Editing a nanobody against orotidine 5'-phosphate decarboxylase

The target was orotidine 5'-phosphate decarboxylase from Candidatus Altarchaeales.

Target sequence, possibly a single domain of the protein: MKFSEKILKRAAEINSRMIFNLDVEKGIAILDEIYPYIAACKINRTLTDIIGMNEIKRIIEQYPDMVFIADFKIADIPHTNEVLSKNAKQLGFDAITAQAFVGSDAVMAVQKNLDVILVVAMSHEGAKEFISKNTKKFCELALNLNIDAVVAPATRTEEIKTVKKILKAQAIILSPGVGIQGGNFGDAIKNGADFEMLGRTIYDAKNPAEIAKEIYEKLPFKK

Starting nanobody, numbered sequentially rather than by an antibody scheme: QVQLQESGGGLVQAGGSLRLSCAASGSTGPFFFMGWYRQAPGKEREFVAGIIGPGVTNYADSVKGRFTISRDNAKNTVYLQMNSLKPEDTAVYYCAVARRGTLELFRSLTGSYGYWGQGTQVTVSS

Here is the predicted structure of the unmutated complex.
Amino acid sequence: MKFSEKILKRAAEINSRMIFNLDVEKGIAILDEIYPYIAACKINRTLTDIIGMNEIKRIIEQYPDMVFIADFKIADIPHTNEVLSKNAKQLGFDAITAQAFVGSDAVMAVQKNLDVILVVAMSHEGAKEFISKNTKKFCELALNLNIDAVVAPATRTEEIKTVKKILKAQAIILSPGVGIQGGNFGDAIKNGADFEMLGRTIYDAKNPAEIAKEIYEKLPFKK
Amino acid sequence: QVQLQESGGGLVQAGGSLRLSCAASGSTGPFFFMGWYRQAPGKEREFVAGIIGPGVTNYADSVKGRFTISRDNAKNTVYLQMNSLKPEDTAVYYCAVARRGTLELFRSLTGSYGYWGQGTQVTVSS
């Protein structure tokens, strides 16, 4: 089953558009408490480096019914991207994030081993220098390669709308939630995203389970 | 060490109503799934209704619109309100809970997965 089908099936099953960003060690203990509210768990590169690949594999094996994303944003030549994606598949990940800017051959090398979530935007200031200028071209690459999932860490709703307009029904759109900095949970969904990704809002809260439940109520899969 | 106790079964005439309860005891933490199954004489156990995650309900086609599942998280208790009962609803009703899984797993009877109650008899007379 493809990643896009797995996450949509779980999202419908639990009525949730929430993805948990497991970015820090303290998030590991939280996962049991928030499991009922999340459609997927996304594990970043920095946590993986800190705890090691064996511990990542152990975490994934503890939750055989969860959807796991390797948010490694791999960005290498075809051979290396192929090796990195094969390794992530062997750990039990359902999908891996890959940078679109490496071009079609390097992205296709990932597709040999693991479903791709194509990075079509980034939200930091420096993204404006290269990545943000090419978001439309990156979306076109996703269309050309039959990629059905993208991550658009956009700071503005117009960027999400642009991505949705190009991709239409072919790809699901994963976007960061905006609840910490004065935005509202669900704003990305309203503007065309299919899932909101949330980390610090949950794992830095005094009661992560209560916050996860509160956010869950604002992110239904069914309207 | 989870123990489940069903209650609320009994004899009722067709068209009547019953409310089943199942309380989970022991230090178990939150259950992802709580649900009801039934077994009529000479038949296999079948899924009746389930409640998944914070409150997403699912029903067998044969009971949709007549049965309502709910739960009380504070009491670790799941309920089955059975209305418009028919003679074919006659069975032993079992509750089951699980900490993890998928709807597909829960709708298919997979032997000893999860924790199961001892059952309560529901008899619907014509």
């Amino acid at each position: 089953m493809k990643f896009s089908e797995k996450i949509l099936k779980r999202a419908a099953e639990i009525n949730s558009r929430m993805i948990f960003n497991l970015d820090v060690e303290k998030g590991i203990a939280i996962l049991d408490e928030i499991y009922p509210y999340i459609a997927a768990c996304k594990i970043n590169r920095t946590l993986t480096d800190i705890i090691g690949m064996n511990e990542i594999k152990r975490i994934i094996e503890q939750y055989p019914d969860m959807v796991f994303i390797a948010d490694f944003k791999i960005a290498d030549i075809p051979h290396t991207n192929e090796v990195l994606s094969k390794n992530a598949k062997q750990l039990g990940f359902d999908a891996i994030t890959a940078q679109a800017f490496v071009g079609s051959d390097a992205v296709m090398a990932v597709q040999k081993n693991l479903d791709v979530i194509l990075v079509v935007a980034m939200s930091h200031e420096g993204a404006k220098e290269f990545i943000s200028k090419n978001t439309k071209k990156f979306c076109e690459l996703a269309l050309n390669l039959n990629i059905d999932a993208v991550v658009a860490p956009a700071t503005r709703t117009e960027e999400i709308k642009t991505v949705k307009k190009i991709l239409k029904a072919q790809a699901i759109i994963l976007s960061p939630g905006v609840g910490i900095q004065g935005g509202n949970f669900g704003d990305a969904i309203k503007n065309g995203a299919d899932f909101e990704m949330l980390g610090r809002t949950i794992y830095d809260a005094k009661n992560p389970a209560e916050i996860a439940k509160e956010i869950y109520e604002k992110l239904p899969f069914k309207k | 060490q989870v123990q489940l106790q069903e209650s609320g079964g009994g004899l009722v005439q067709a068209g009547g109503s019953l409310r089943l309860s199942c309380a989970a005891s022991g230090s178990t933490g939150p259950f992802f799934f709580m649900g009801w199954y039934r077994q009529a004489p000479g038949k296999e156990r079948e899924f009746v209704a389930g409640i998944i995650g914070p409150g997403v309900t699912n029903y067998a086609d044969s009971v949709k619109g007549r049965f309502t599942i709910s739960r009380d998280n504070a009491k670790n208790t799941v309920y089955l309100q059975m209305n418009s009962l028919k003679p074919e609803d006659t069975a032993v009703y079992y509750c089951a809970v699980a900490r993890r899984g998928t709807l597909e797993l829960f709708r298919s009877l997979t032997g000893s997965y999860g924790y199961w109650g001892q059952g309560t008899q529901v008899t619907v007379s014509s």

All structures and binding effects described here were computed, not measured.

The first variant carried G101S+L103N in CDR3. Where these edits were made, the binder's predicted affinity slipped. In the starting design, L103 lay against the target's E13 and made a backbone hydrogen bond to it, while G101 only grazed the target's Y35 and D65. The variant could not be placed reliably, so its new contacts were unknown. Either the loss of a nonpolar leucine or the loss of a flexible glycine may have been responsible. The starting design remained the reference, the best design so far and the basis for further edits.

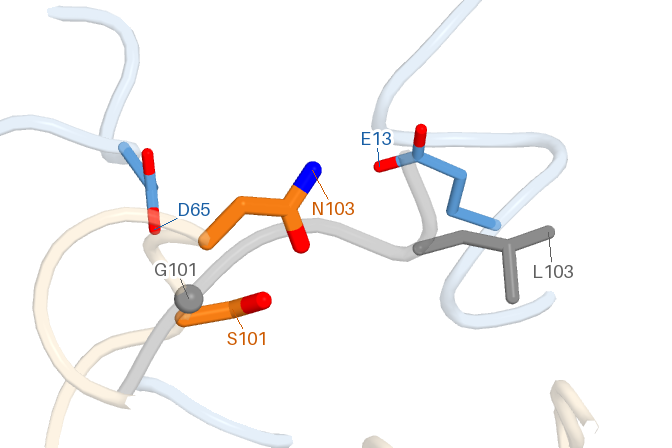
G101S+L103N is shown with target residues E13 and D65, with old side chains in gray, new ones in orange and the target's in blue. In every panel, a dashed line is a polar contact in that particular model; the text follows the consensus of the predictions, so the two can differ.

The bottom line on T102Q+L103V, in the same loop, was poorer predicted binding. The binder's T102 had rested on the target's D65, next to the contact between L103 and the target's E13, and no dependable complex emerged after the edits. Glutamine is longer than threonine, and valine is shorter than leucine and branches closer to the backbone, so either could have spoiled the fit. The reference was unchanged.

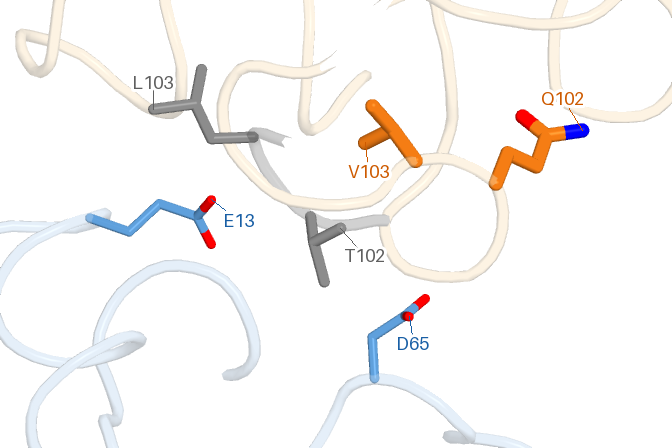
T102Q+L103V is overlaid on the reference pose beside target residues E13 and D65.

Applied to the reference, G53I+T102S was predicted to benefit binding. In CDR2, G53 had only brushed the target's P36, whereas isoleucine packed against both P36 and Y37, and the binder's neighboring I52 gained contact with the target's I14. In CDR3, serine made only glancing contact with the target's E13 and D65, where threonine had rested on D65. Added nonpolar packing against proline and tyrosine rings was a plausible explanation, but the effects of the two edits could not be separated. This variant became the reference.

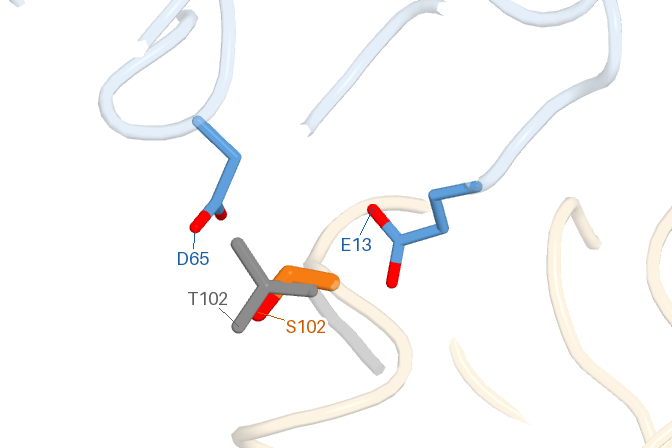
T102S is shown with target residues E13 and D65.

Where Y113L was made in CDR3, modelled affinity climbed. Neither tyrosine nor leucine kept a steady contact with the target, so the contacts did not explain the gain. An indirect effect on the shape of the loop was possible. Y113L was carried forward with G53I+T102S.

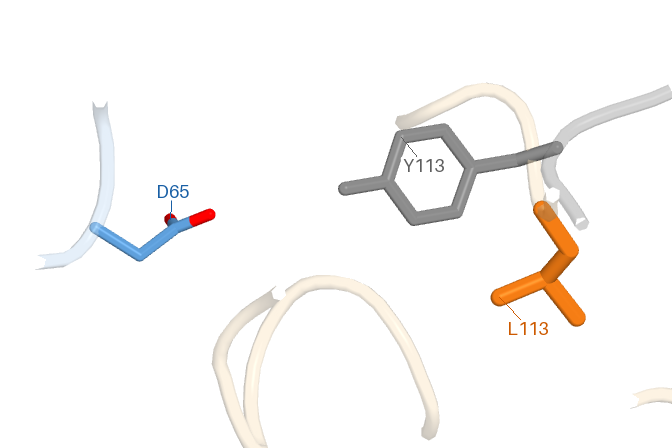
Y113L is shown with target residue D65.

For V56L+G101F, the result was much poorer predicted binding. In the reference, V56 of CDR2 sat against the target's I14, and G101 now made a backbone hydrogen bond to the target's Y35. The variant had no trustworthy placement. Glycine fits tight spaces and allows backbone angles that strain other residues, so phenylalanine may have distorted CDR3, although the longer side chain at position 56 could also have interfered. Neither edit was kept.

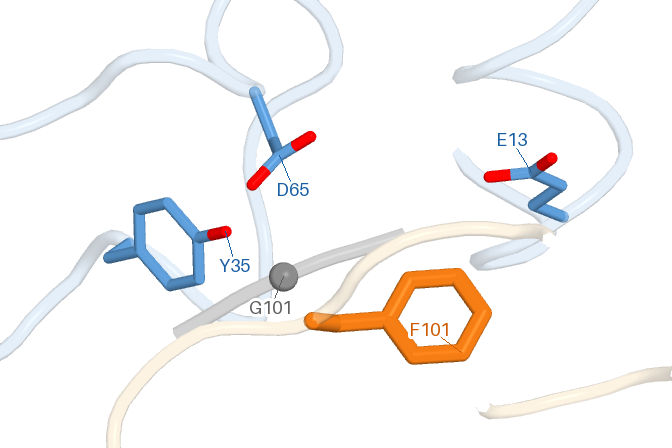
G101F is overlaid on the reference pose beside target residues E13, Y35 and D65.

Applied alone, the CDR2 edit P54N was predicted to be strongly detrimental to binding. Proline had nestled against the target's P36, Y37 and Y216, and with asparagine the binding geometry became uncertain. In this loop, with isoleucine at position 53, a flexible polar residue apparently could not replace the packing of the proline ring. The reference stood.

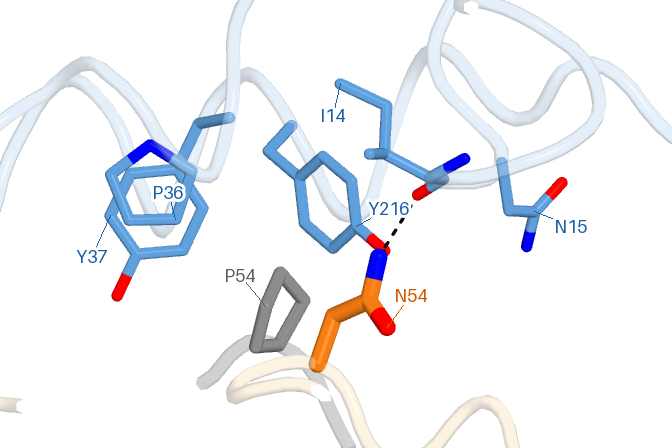
P54N is shown with target residues I14, N15, P36, Y37 and Y216.

Where I53G+P54N was made, predicted affinity rose. Restoring glycine exchanged the packing of I53 on the target's P36 for a light touch on P36 and Y37. N54 retained proline's contacts with the target's P36, Y37 and Y216, and added hydrogen bonds to Y216 and to the backbone of I14 and P36. Elsewhere, the binder's P30 and F32 gained packing on the target's D32 and I14, respectively, and its E104 gained a backbone hydrogen bond to the target's E13.

This variant differed from the preceding one only at position 53, so the value of asparagine depended on its neighbor. Hydrogen bonds require fairly precise geometry, and glycine probably supplied the room or backbone freedom for the amide to reach its partners. The new reference carried P54N+T102S+Y113L, with position 53 back to glycine.

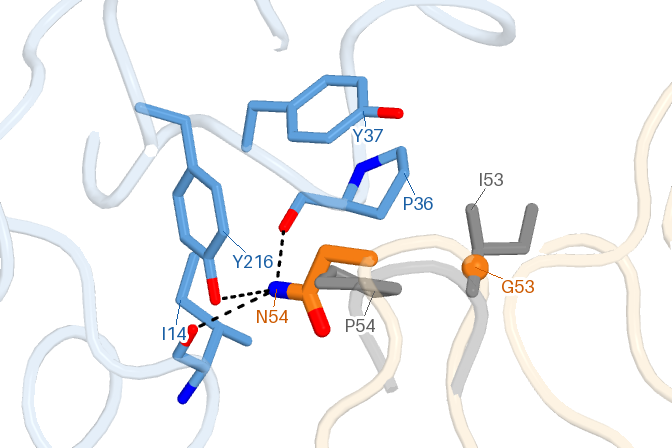
I53G+P54N is shown with target residues I14, P36, Y37 and Y216.

The bottom line on R100N, in CDR3, was far poorer computed binding. Arginine had formed a salt bridge with the target's D32, lain against Y35 and Y63, and hydrogen-bonded to Y63 and the backbone of Q62. No convincing complex was found with asparagine, which is short and neutral and probably lacked both the reach and the charge for this acidic, aromatic site. The edit was dropped.

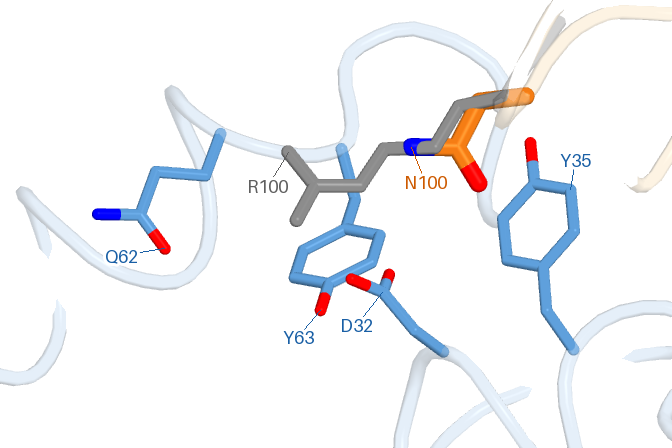
R100N is overlaid on the reference pose beside target residues D32, Y35, Q62 and Y63.

Introduced together, P30L+R100T was predicted to be highly detrimental to binding. Both P30 in CDR1 and R100 had contacted the target's D32, and their replacements could not be located with confidence. Threonine, like asparagine, cannot form a salt bridge, so the loss of arginine may have sufficed to explain the result. The separate effect of P30L remained unknown, and the reference was retained.

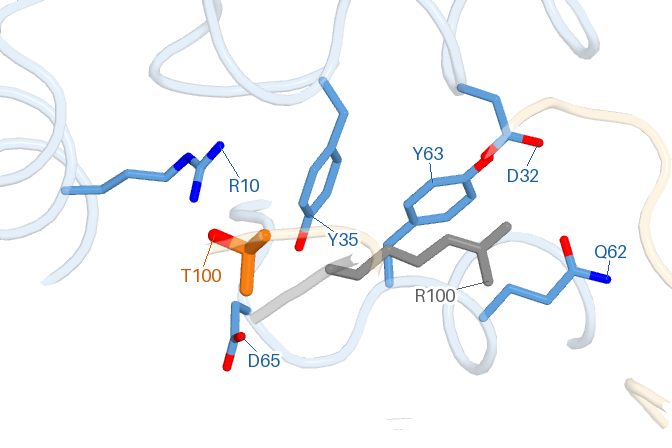
R100T is shown with target residues R10, D32, Y35, Q62, Y63 and D65.

Where S102D+L103F was made, expected affinity fell sharply. In the reference, S102 rested on the target's D65 and L103 on its E13, but the variant had no well-defined binding mode. Aspartate would have brought a negative charge close to D65, and a rigid phenyl ring might not have fitted where leucine did. Repulsion, crowding or both could have contributed, and the pair was discarded.

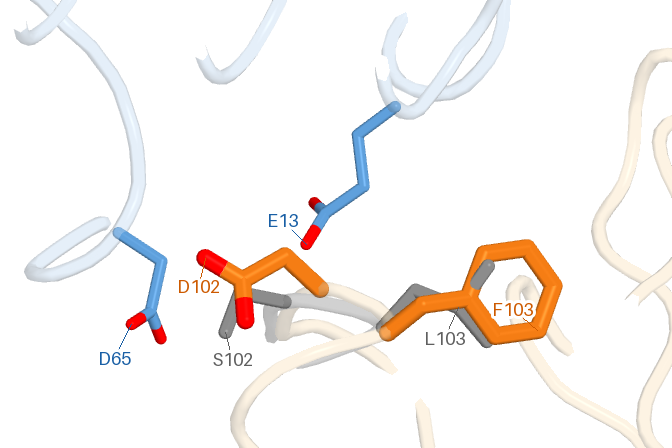
S102D+L103F is overlaid on the reference pose beside target residues E13 and D65.

For L103E alone, the outcome was much weaker predicted binding. Glutamate could in principle have kept leucine's backbone hydrogen bond to the target's E13, but it would have placed a carboxylate near another acidic side chain. Repulsion and lost nonpolar packing were reasonable inferences, although there was no reliable structure in which to check them. Leucine stayed in the reference.

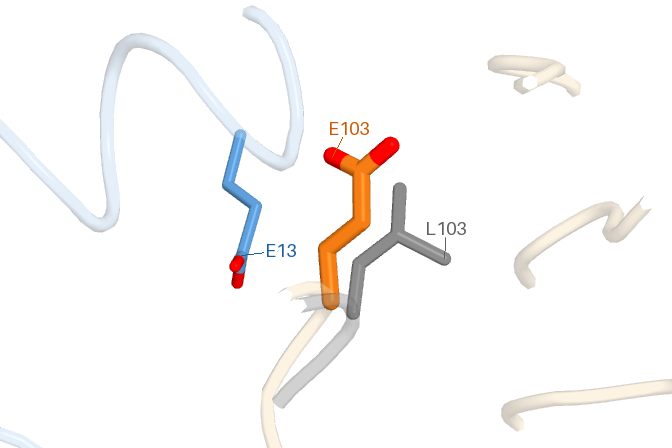
L103E is overlaid on the reference pose beside target residue E13.

Applied to the reference, F32A+S102N was predicted to harm binding severely. F32 in CDR1 had covered a largely nonpolar patch formed by the target's I14, Y35 and P36, and S102 had met its D65. The variant's position on the target was unresolved. Alanine's methyl group probably left much of that patch uncovered, but the loss could not be assigned to F32A alone. Neither edit was carried forward.

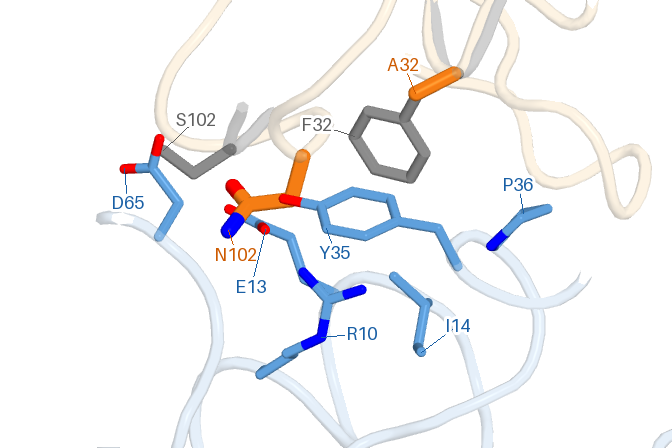
F32A+S102N is overlaid on the reference pose beside target residues R10, E13, I14, Y35, P36 and D65.

Where R100K+S102N was made, modelled affinity dropped steeply. Lysine preserved the salt bridge to the target's D32, the packing on Y35 and Y63, and the hydrogen bond to the Q62 backbone, but lost the hydrogen bond to Y63. N102 hydrogen-bonded to the target's D65 in place of serine's packing, and the binder's E104 lost its backbone hydrogen bond to the target's E13. These modest changes did not fully explain so large a decline. Arginine's flat guanidinium group may have mattered beyond its charge, or asparagine may have been too large at position 102. The reference was kept.

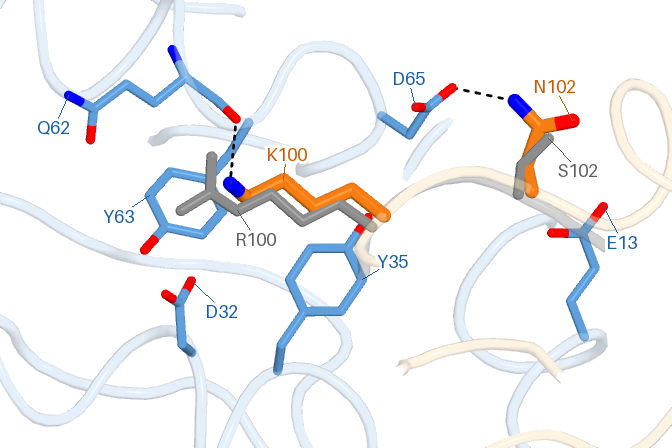
R100K+S102N is shown with target residues E13, D32, Y35, Q62, Y63 and D65.

The bottom line on G101W+L103H was far poorer predicted binding. G101 and L103 had made backbone hydrogen bonds to the target's Y35 and E13, respectively, and no credible arrangement was obtained once they were replaced. Tryptophan may have pushed the loop away from the surface, while the more polar histidine may have been a poor substitute for leucine's packing. These edits were also set aside.

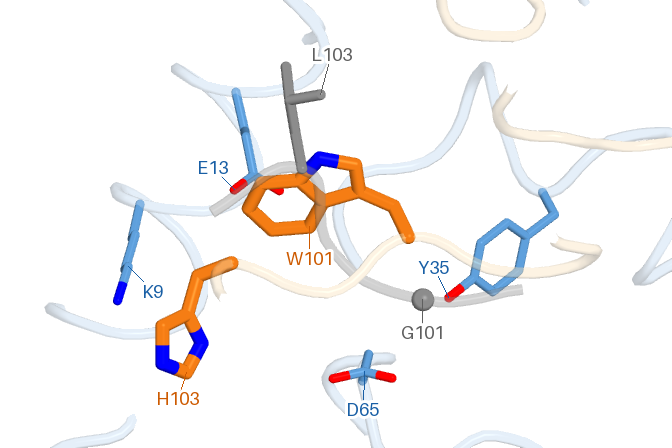
G101W+L103H is overlaid on the reference pose beside target residues K9, E13, Y35 and D65.

The best design overall was therefore the variant produced by I53G+P54N, which differed from the start by P54N+T102S+Y113L. It was predicted to bind far better than the starting nanobody, with moderate confidence in the modelled interface.

Final sequence: QVQLQESGGGLVQAGGSLRLSCAASGSTGPFFFMGWYRQAPGKEREFVAGIIGNGVTNYADSVKGRFTISRDNAKNTVYLQMNSLKPEDTAVYYCAVARRGSLELFRSLTGSLGYWGQGTQVTVSS

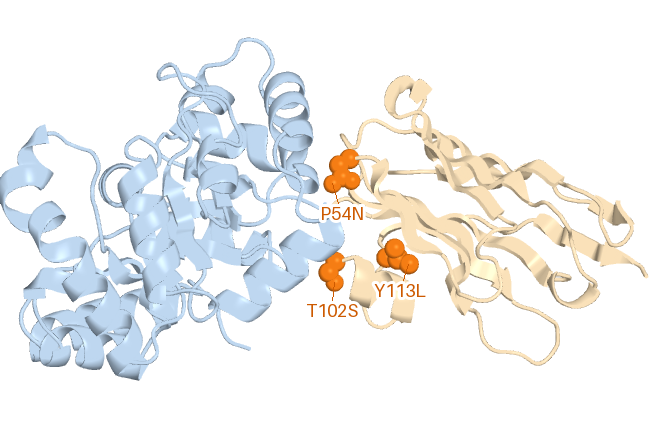
The whole final complex is shown with the target in pale blue, the binder in pale orange and the side chains changed by P54N+T102S+Y113L as orange spheres.

Against this target, the predictions favored a binder that covered the nonpolar surface and formed hydrogen bonds alongside it. The binder's aromatic F32 lay on the target's I14, Y35 and P36, with the aliphatic I52 and V56 also on I14. Asparagine at binder position 54 engaged the target's Y216 and nearby backbone, and was favored with glycine at position 53 but not with isoleucine. In CDR3, the preferred residue at position 100 was arginine, which spanned the target's D32, Y35, Q62 and Y63.

The rest of that loop fared best with glycine at 101, a small neutral serine at 102 facing the target's D65, and leucine at 103 facing its E13. The binder's E104 paired with the target's K9 but was never varied, and leucine at 113 helped without a steady contact. The predictions argued against a short neutral residue at 100 and an acidic one at 103. Less directly, because the evidence came from paired edits, they also argued against lysine at 100, bulk at 101, larger or acidic residues at 102, and removal of the ring at 32.